The target is an HPr-rel-A system PqqD family peptide chaperone.

Target sequence: MVEGFYPTQAHYSSFVEECWKTLNYGSLIIEEWDGEFTVFQPDAGKTHYLNEMSVQILIYIENNAPAALSTADICDYLVKKFQLQTDTAFPKQINKTLRRFDELGLVKQIS

Starting nanobody, numbered sequentially along the chain: QVQLVESGGGLVQAGGSLRLSCAASGSIDSILSSGWYRQAPGKQRELVATILSSGGTYYADSVKGRFTISRDNAKNTVYLQMNSLKPEDTAVYYCRHLIRSGNIIQYYWGQGTQVTVSS

Modelled complex:
């Protein structure tokens, strides 16, 4: 007989359920320069200097467009892709990046 | 420098199947992701399916269980197997690859192939 397990109580931050979509629909041009990245938005005429993790977030959101992704979905992807050992601060860090992308016009929060 | 060519479209009766192919050629160091999109007359282009270089896949809800995306890395080709086709699947289907060529990473689109499903 297998004994039952006490369910783990998780403290949810509401921001992990916030959802994001691309504003660029495959128009971004990405260039790597010695381990750094530039991301050019042709329609806006803007260039952004981003690290690899940030670029992978943009690519993942774009590849799922028009379906939106939650912060939690993006975190799960990054953990698997980069084989990360993360702590409880990681989702907050990713959400901060996504809010920054929204401010820059790279993504849009939809919920 | 990079060209994408779709094939496999055509006219098919409802309930039938088609297999689309999209071959990429030119200056390609790697393909980072591939996908199929479709656009029906008077509608916006919509995602059908994507496949990452890792093998991870995504499908639009309207095609789950009926369509399968796959790729052949040796041929730089992505496929869409479309089963149990419905009239609402009628659209121009476009492939898209995210391609690294040198230090540039950008999306490339195919020209589109017509799929028409008659009842």

All structures and binding outcomes here are computed predictions, not laboratory measurements.

## Design 1: R96H

Problem: In the binder's CDR3 loop, Arg96 packs against target Glu62 and forms a salt bridge with it. How would you characterise the effect of R96H?

Solution: Unfavourable: predicted binding suffers. No reliable pose emerges, but histidine, shorter and mostly neutral, probably cannot keep the bridge. Losing changes are discarded, so the starting nanobody remains the baseline.

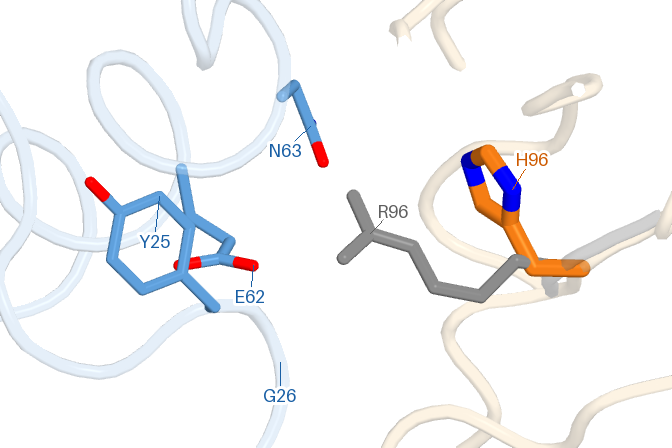
R96H overlaid on the baseline pose near target Glu62, with the old side chain gray, the new one orange and target residues blue. Only one of the repeated predictions is pictured each time, with dashes for its possible hydrogen bonds; the discussion ignores those that don't recur across predictions.

## Design 2: N103I and I104P

Problem: Binder Asn103 and Ile104 both contact target Glu31, and Asn103 pairs backbones with target Glu32. What is the expected effect of N103I with I104P?

Solution: They are expected to diminish binding greatly. The new contacts are uncertain. Proline may distort the paired backbone, though neither change is isolated.

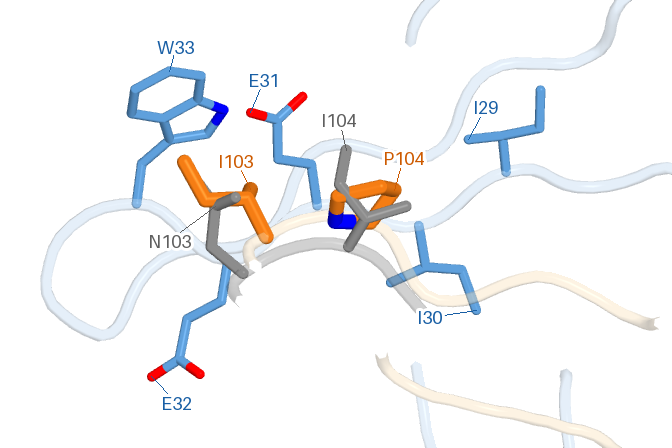
N103I and I104P overlaid on the baseline pose beside target Glu31 and Glu32.

## Design 3: R96E

Problem: What is the net effect when R96E reverses the binder charge that pairs with target Glu62?

Solution: A large net loss in predicted binding. The pose is unresolved, but repulsion between two acids plausibly replaces the salt bridge.

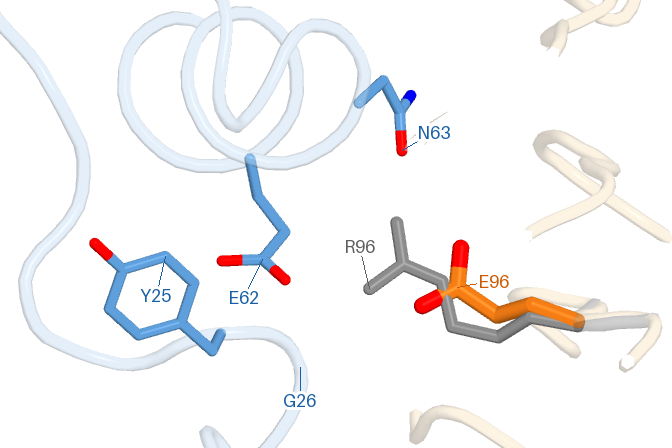
R96E overlaid on the baseline pose near target Glu62 and Asn63.

## Design 4: Y107A

Problem: Binder Tyr107 rests against target Gly26 and Glu62 and hydrogen-bonds to Asn63. Is the binder worse after Y107A?

Solution: Yes, it is predicted to bind far worse, with no dependable pose. Alanine probably leaves the ring's space empty.

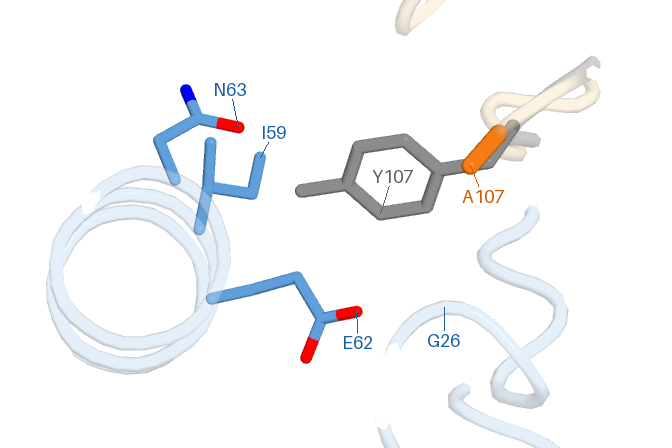
Y107A among target Gly26, Ile59, Glu62 and Asn63.

## Design 5: T50R

Problem: Thr50, in the binder's CDR2, only grazes target Asn63. Is binding gained or reduced with T50R?

Solution: Reduced, in the prediction. Arginine may be too bulky here, although no trustworthy pose shows this.

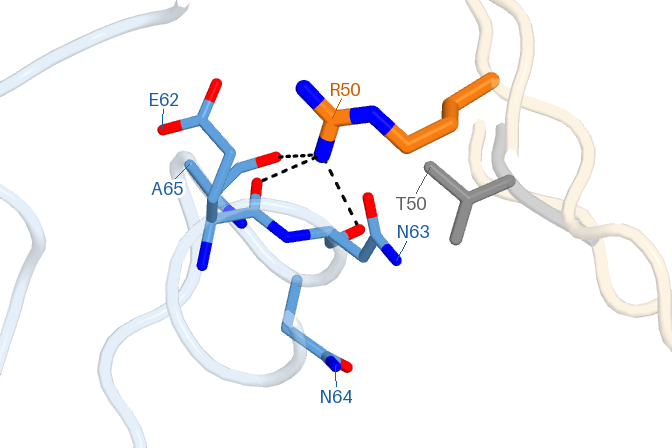
T50R near target Asn63 and Asn64.

## Design 6: L98P and I105V

Problem: Binder Leu98 packs against target Ile59, while binder Ile105 lies against target Ile30, their backbones hydrogen-bonded. How would you characterise L98P with I105V?

Solution: Strongly unfavourable for modelled binding, and the placement is uncertain. Both changes trim hydrophobic side chains, and proline may also bend CDR3; either could be responsible.

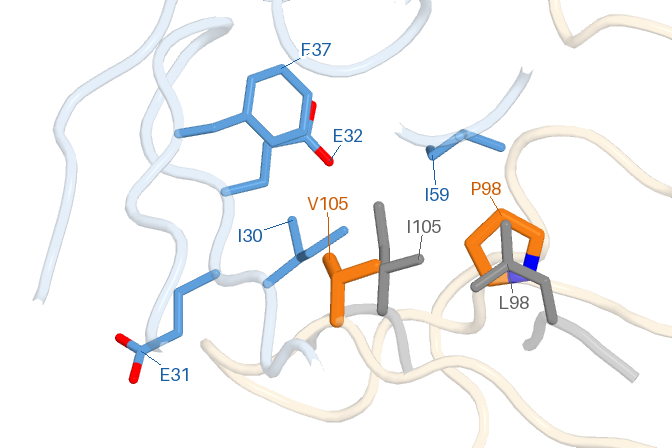
L98P and I105V near target Ile30, Phe37 and Ile59.

## Design 7: I105L and Q106P

Problem: Binder Ile105 pairs with target Ile30, and binder Gln106 brushes target Leu28 and Ile29. What should we expect from I105L with Q106P?

Solution: Expect much weaker binding. No clear pose results, but losing a β-branched residue and adding proline could each disturb the pairing with the target's strand.

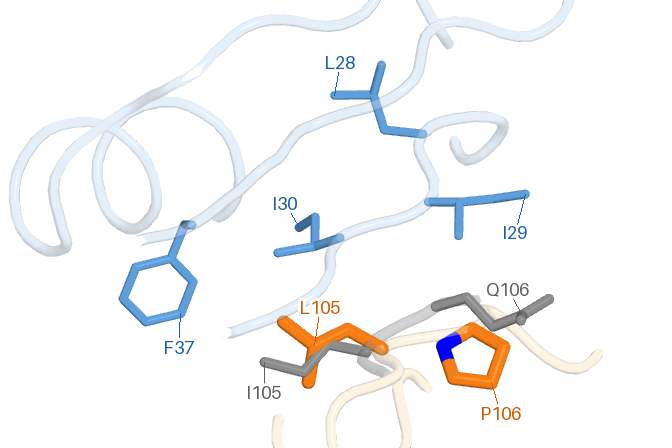
I105L and Q106P overlaid on the baseline pose beside target Leu28, Ile29 and Ile30.

## Design 8: Y58W and R100K

Problem: Binder Tyr58 touches target Tyr60 and Asn64, hydrogen-bonding to the former, and binder Arg100 forms a salt bridge with target Glu32. What is the net effect of Y58W with R100K?

Solution: A net loss in computed binding, without a settled pose. Tryptophan's bulk or lysine's shorter reach might explain it.

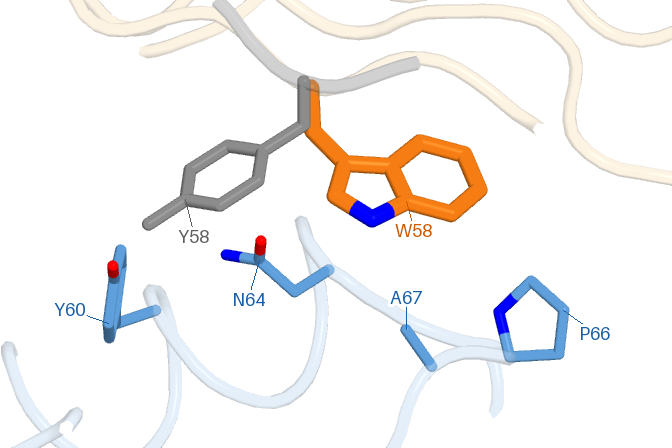
Y58W near target Tyr60 and Asn64.

## Design 9: I104K

Problem: Binder Ile104 leans on target Glu31. Does I104K make a worse binder?

Solution: Yes, predicted binding is worse, despite the opposite charges. The new contacts are unclear; isoleucine's packing and preference for an extended backbone may matter more than charge.

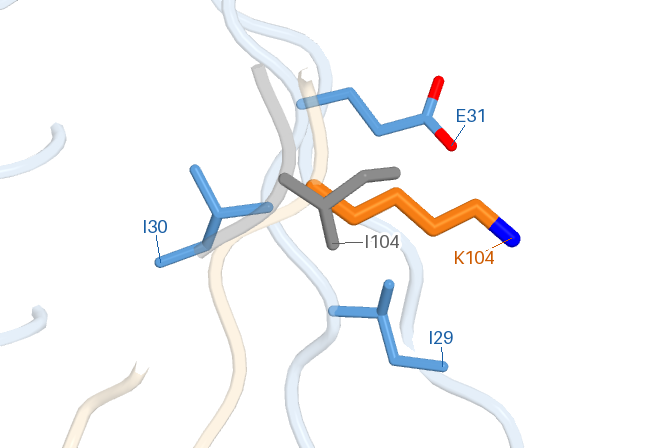
I104K beside target Ile29, Ile30 and Glu31.

## Design 10: G56S and Y107W

Problem: Binder Gly56 has no lasting target contact, while Tyr107 meets target Gly26, Glu62 and Asn63. Is binding gained or reduced with G56S and Y107W?

Solution: Gained, as modelled, and both changes enter the baseline. Trp107 lacks the hydrogen bond to target Asn63 here, but keeps Gly26 and Glu62 and reaches Ile30 and Ile59. Binder Ser56 makes no persistent contact, so the larger ring's hydrophobic packing is a plausible cause, though it is not tested alone.

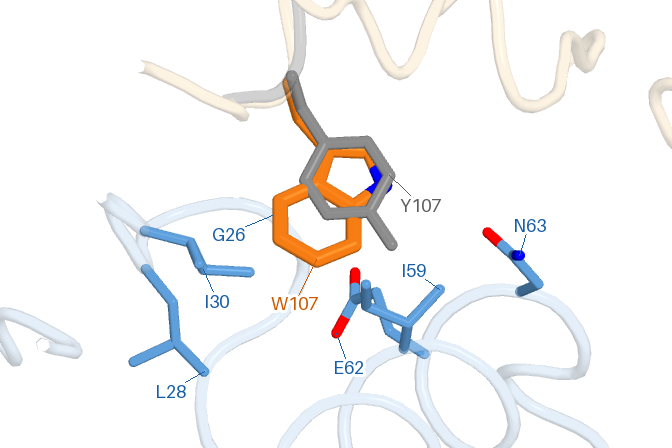
Y107W among target Gly26, Ile30, Ile59 and Glu62.

## Design 11: R100N

Problem: Binder Arg100 still bridges to target Glu32. How would you characterise R100N?

Solution: Very unfavourable: predicted binding falls sharply, leaving no credible pose. Short, neutral asparagine presumably forfeits the salt bridge.

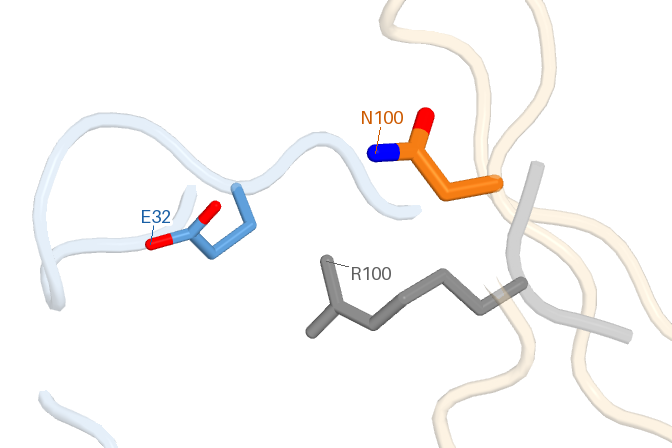
R100N beside target Glu32.

## Design 12: I104S

Problem: What is the expected effect of I104S, which shrinks the binder side chain lying on target Glu31?

Solution: It is expected to diminish binding greatly. Serine only skims target Ile29, Ile30 and Glu31, although binder Gln106 now packs against target Ile29. The loss of a branched, hydrophobic side chain again seems costly.

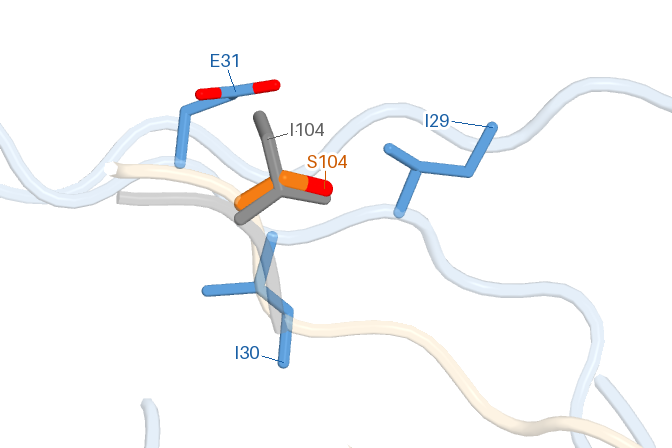
I104S beside target Ile29, Ile30 and Glu31.

## Design 13: R96L and N103S

Problem: Binder Arg96 holds both the side chain and backbone of target Glu62, and binder Asn103 pairs backbones with target Glu32. What is the net effect of R96L with N103S?

Solution: A large predicted loss. Ser103 keeps the backbone bond, but Leu96 contacts target Tyr25 instead of Glu62. Binder Trp107 leaves target Ile30 and Ile59 and hydrogen-bonds to Glu62. Losing the arginine may shift CDR3, though serine could contribute.

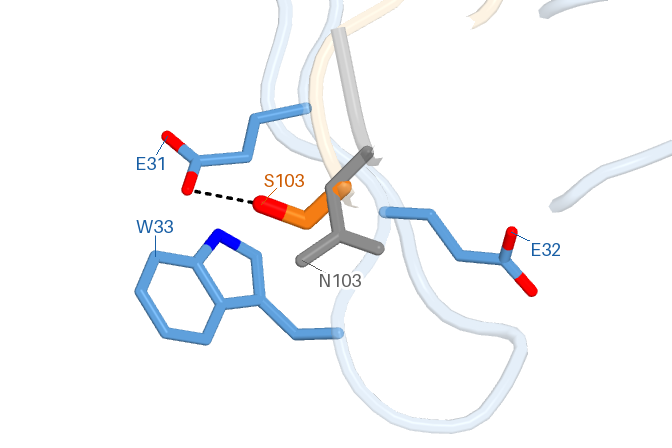
N103S near target Glu31, Glu32 and Trp33.

## Design 14: L52D

Problem: In the baseline, Leu52 of the binder's CDR2 scarcely reaches target Asn63. Is the binder worse after L52D?

Solution: No, it is predicted to bind better, and L52D joins the baseline. Asp52 has no consistent target partner, so contacts do not explain the gain.

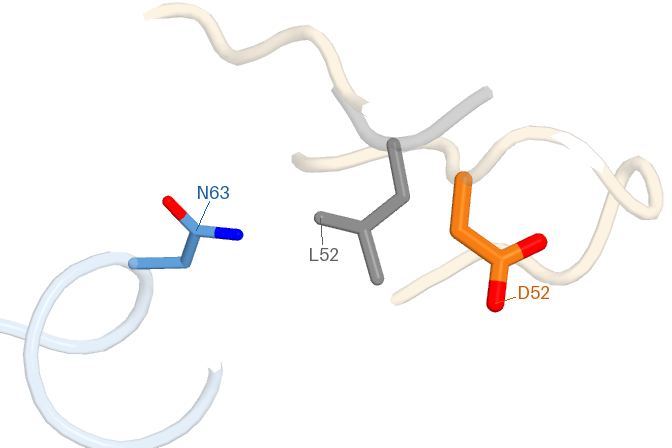
L52D near target Asn63.

## Design 15: R100E

Problem: Is binding gained or reduced when R100E replaces the binder's salt-bridge partner for target Glu32?

Solution: Reduced, by prediction. Glu100 sits near target Glu32 and probably repels it. Binder Asn103 gains packing and a hydrogen bond with target Glu31, which may soften the loss.

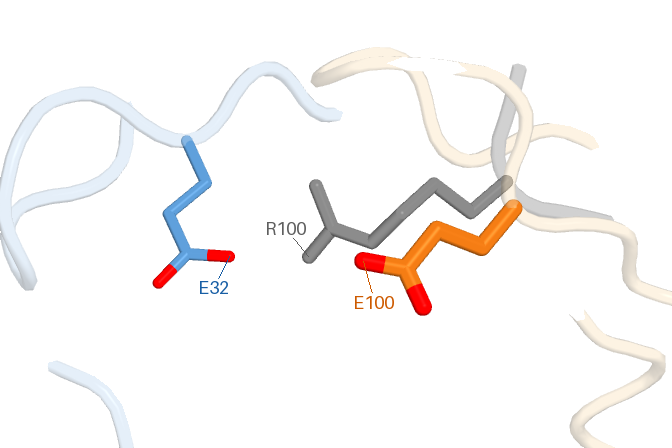
R100E beside target Glu32.

## Design 16: Y58E

Problem: Binder Tyr58 now makes only glancing contact with target Asn64. How would you characterise Y58E?

Solution: Favourable: predicted binding improves, and Y58E is carried forward. Glu58 packs against target Tyr60 and hydrogen-bonds to it. Binder Asp52 gains a salt bridge with target Lys81, and binder Gln106 settles against target Ile29. An acidic CDR2 appears to suit this patch of hydrogen-bond donors and positive charge.

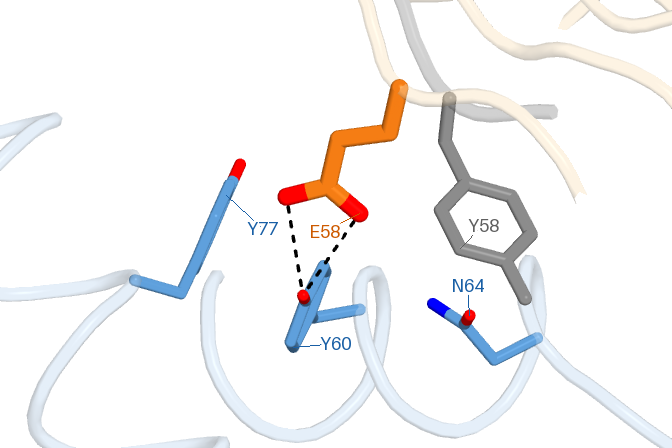
Y58E near target Tyr60, Asn64 and Tyr77.

## Design 17: N103S and W107P

Problem: Binder Asn103 contacts target Glu32 and Trp33. Binder Trp107 covers target Gly26, Ile30, Ile59 and Glu62 and now hydrogen-bonds to Asn63. What should we expect from N103S with W107P?

Solution: Expect far weaker binding, so the baseline stands. Ser103 keeps its backbone bond but loses target Trp33, Pro107 meets only target Ser27, and binder Arg96 loses part of its hold on target Glu62. The missing aromatic ring is a likely factor, though the changes are not separated.

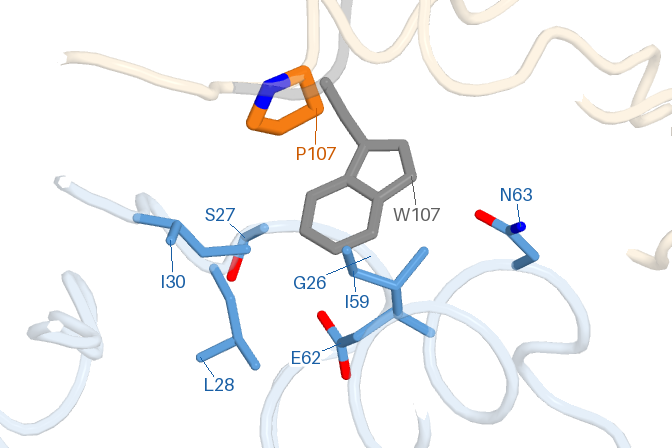
W107P among target Gly26, Ser27, Ile30, Ile59 and Glu62.

## What this target wants

The best overall is design 16, carrying L52D, G56S, Y58E and Y107W. It is predicted to bind far better than the starting nanobody, with a confidently modelled interface.

Final sequence: QVQLVESGGGLVQAGGSLRLSCAASGSIDSILSSGWYRQAPGKQRELVATIDSSGSTEYADSVKGRFTISRDNAKNTVYLQMNSLKPEDTAVYYCRHLIRSGNIIQWYWGQGTQVTVSS

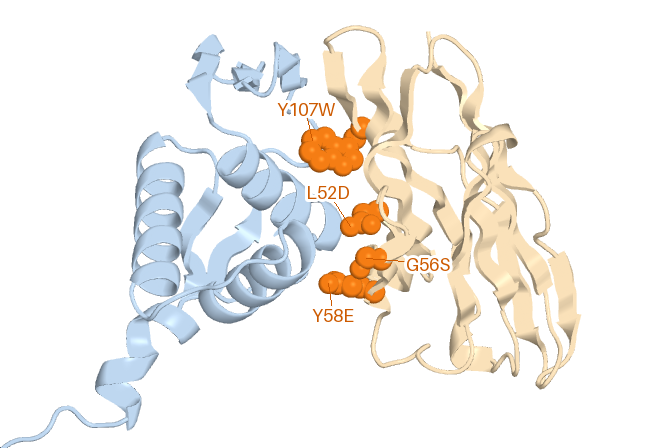
The final complex, with the target pale blue, the binder pale orange and side chains that differ from the start as orange spheres.

The predictions favour a CDR3 that runs along the target's strand, with binder Asn103 and Ile105 bonding to the backbones of target Glu32 and Ile30. They favour arginines at binder positions 96 and 100, facing target Glu62 and Glu32, hydrophobic side chains at 98, 104 and 105, and a large aromatic at 107 that spans target Ile30 and Ile59.

In CDR2 they favour acidic and polar side chains: in the final model, binder Asp52, Ser56 and Glu58 meet target Lys81, Lys80 and Tyr60, respectively.

They disfavour replacing either arginine, making position 104 polar, shrinking 107 or placing arginine at 50. Every design with a new CDR3 proline also fares far worse, although each carries a second change.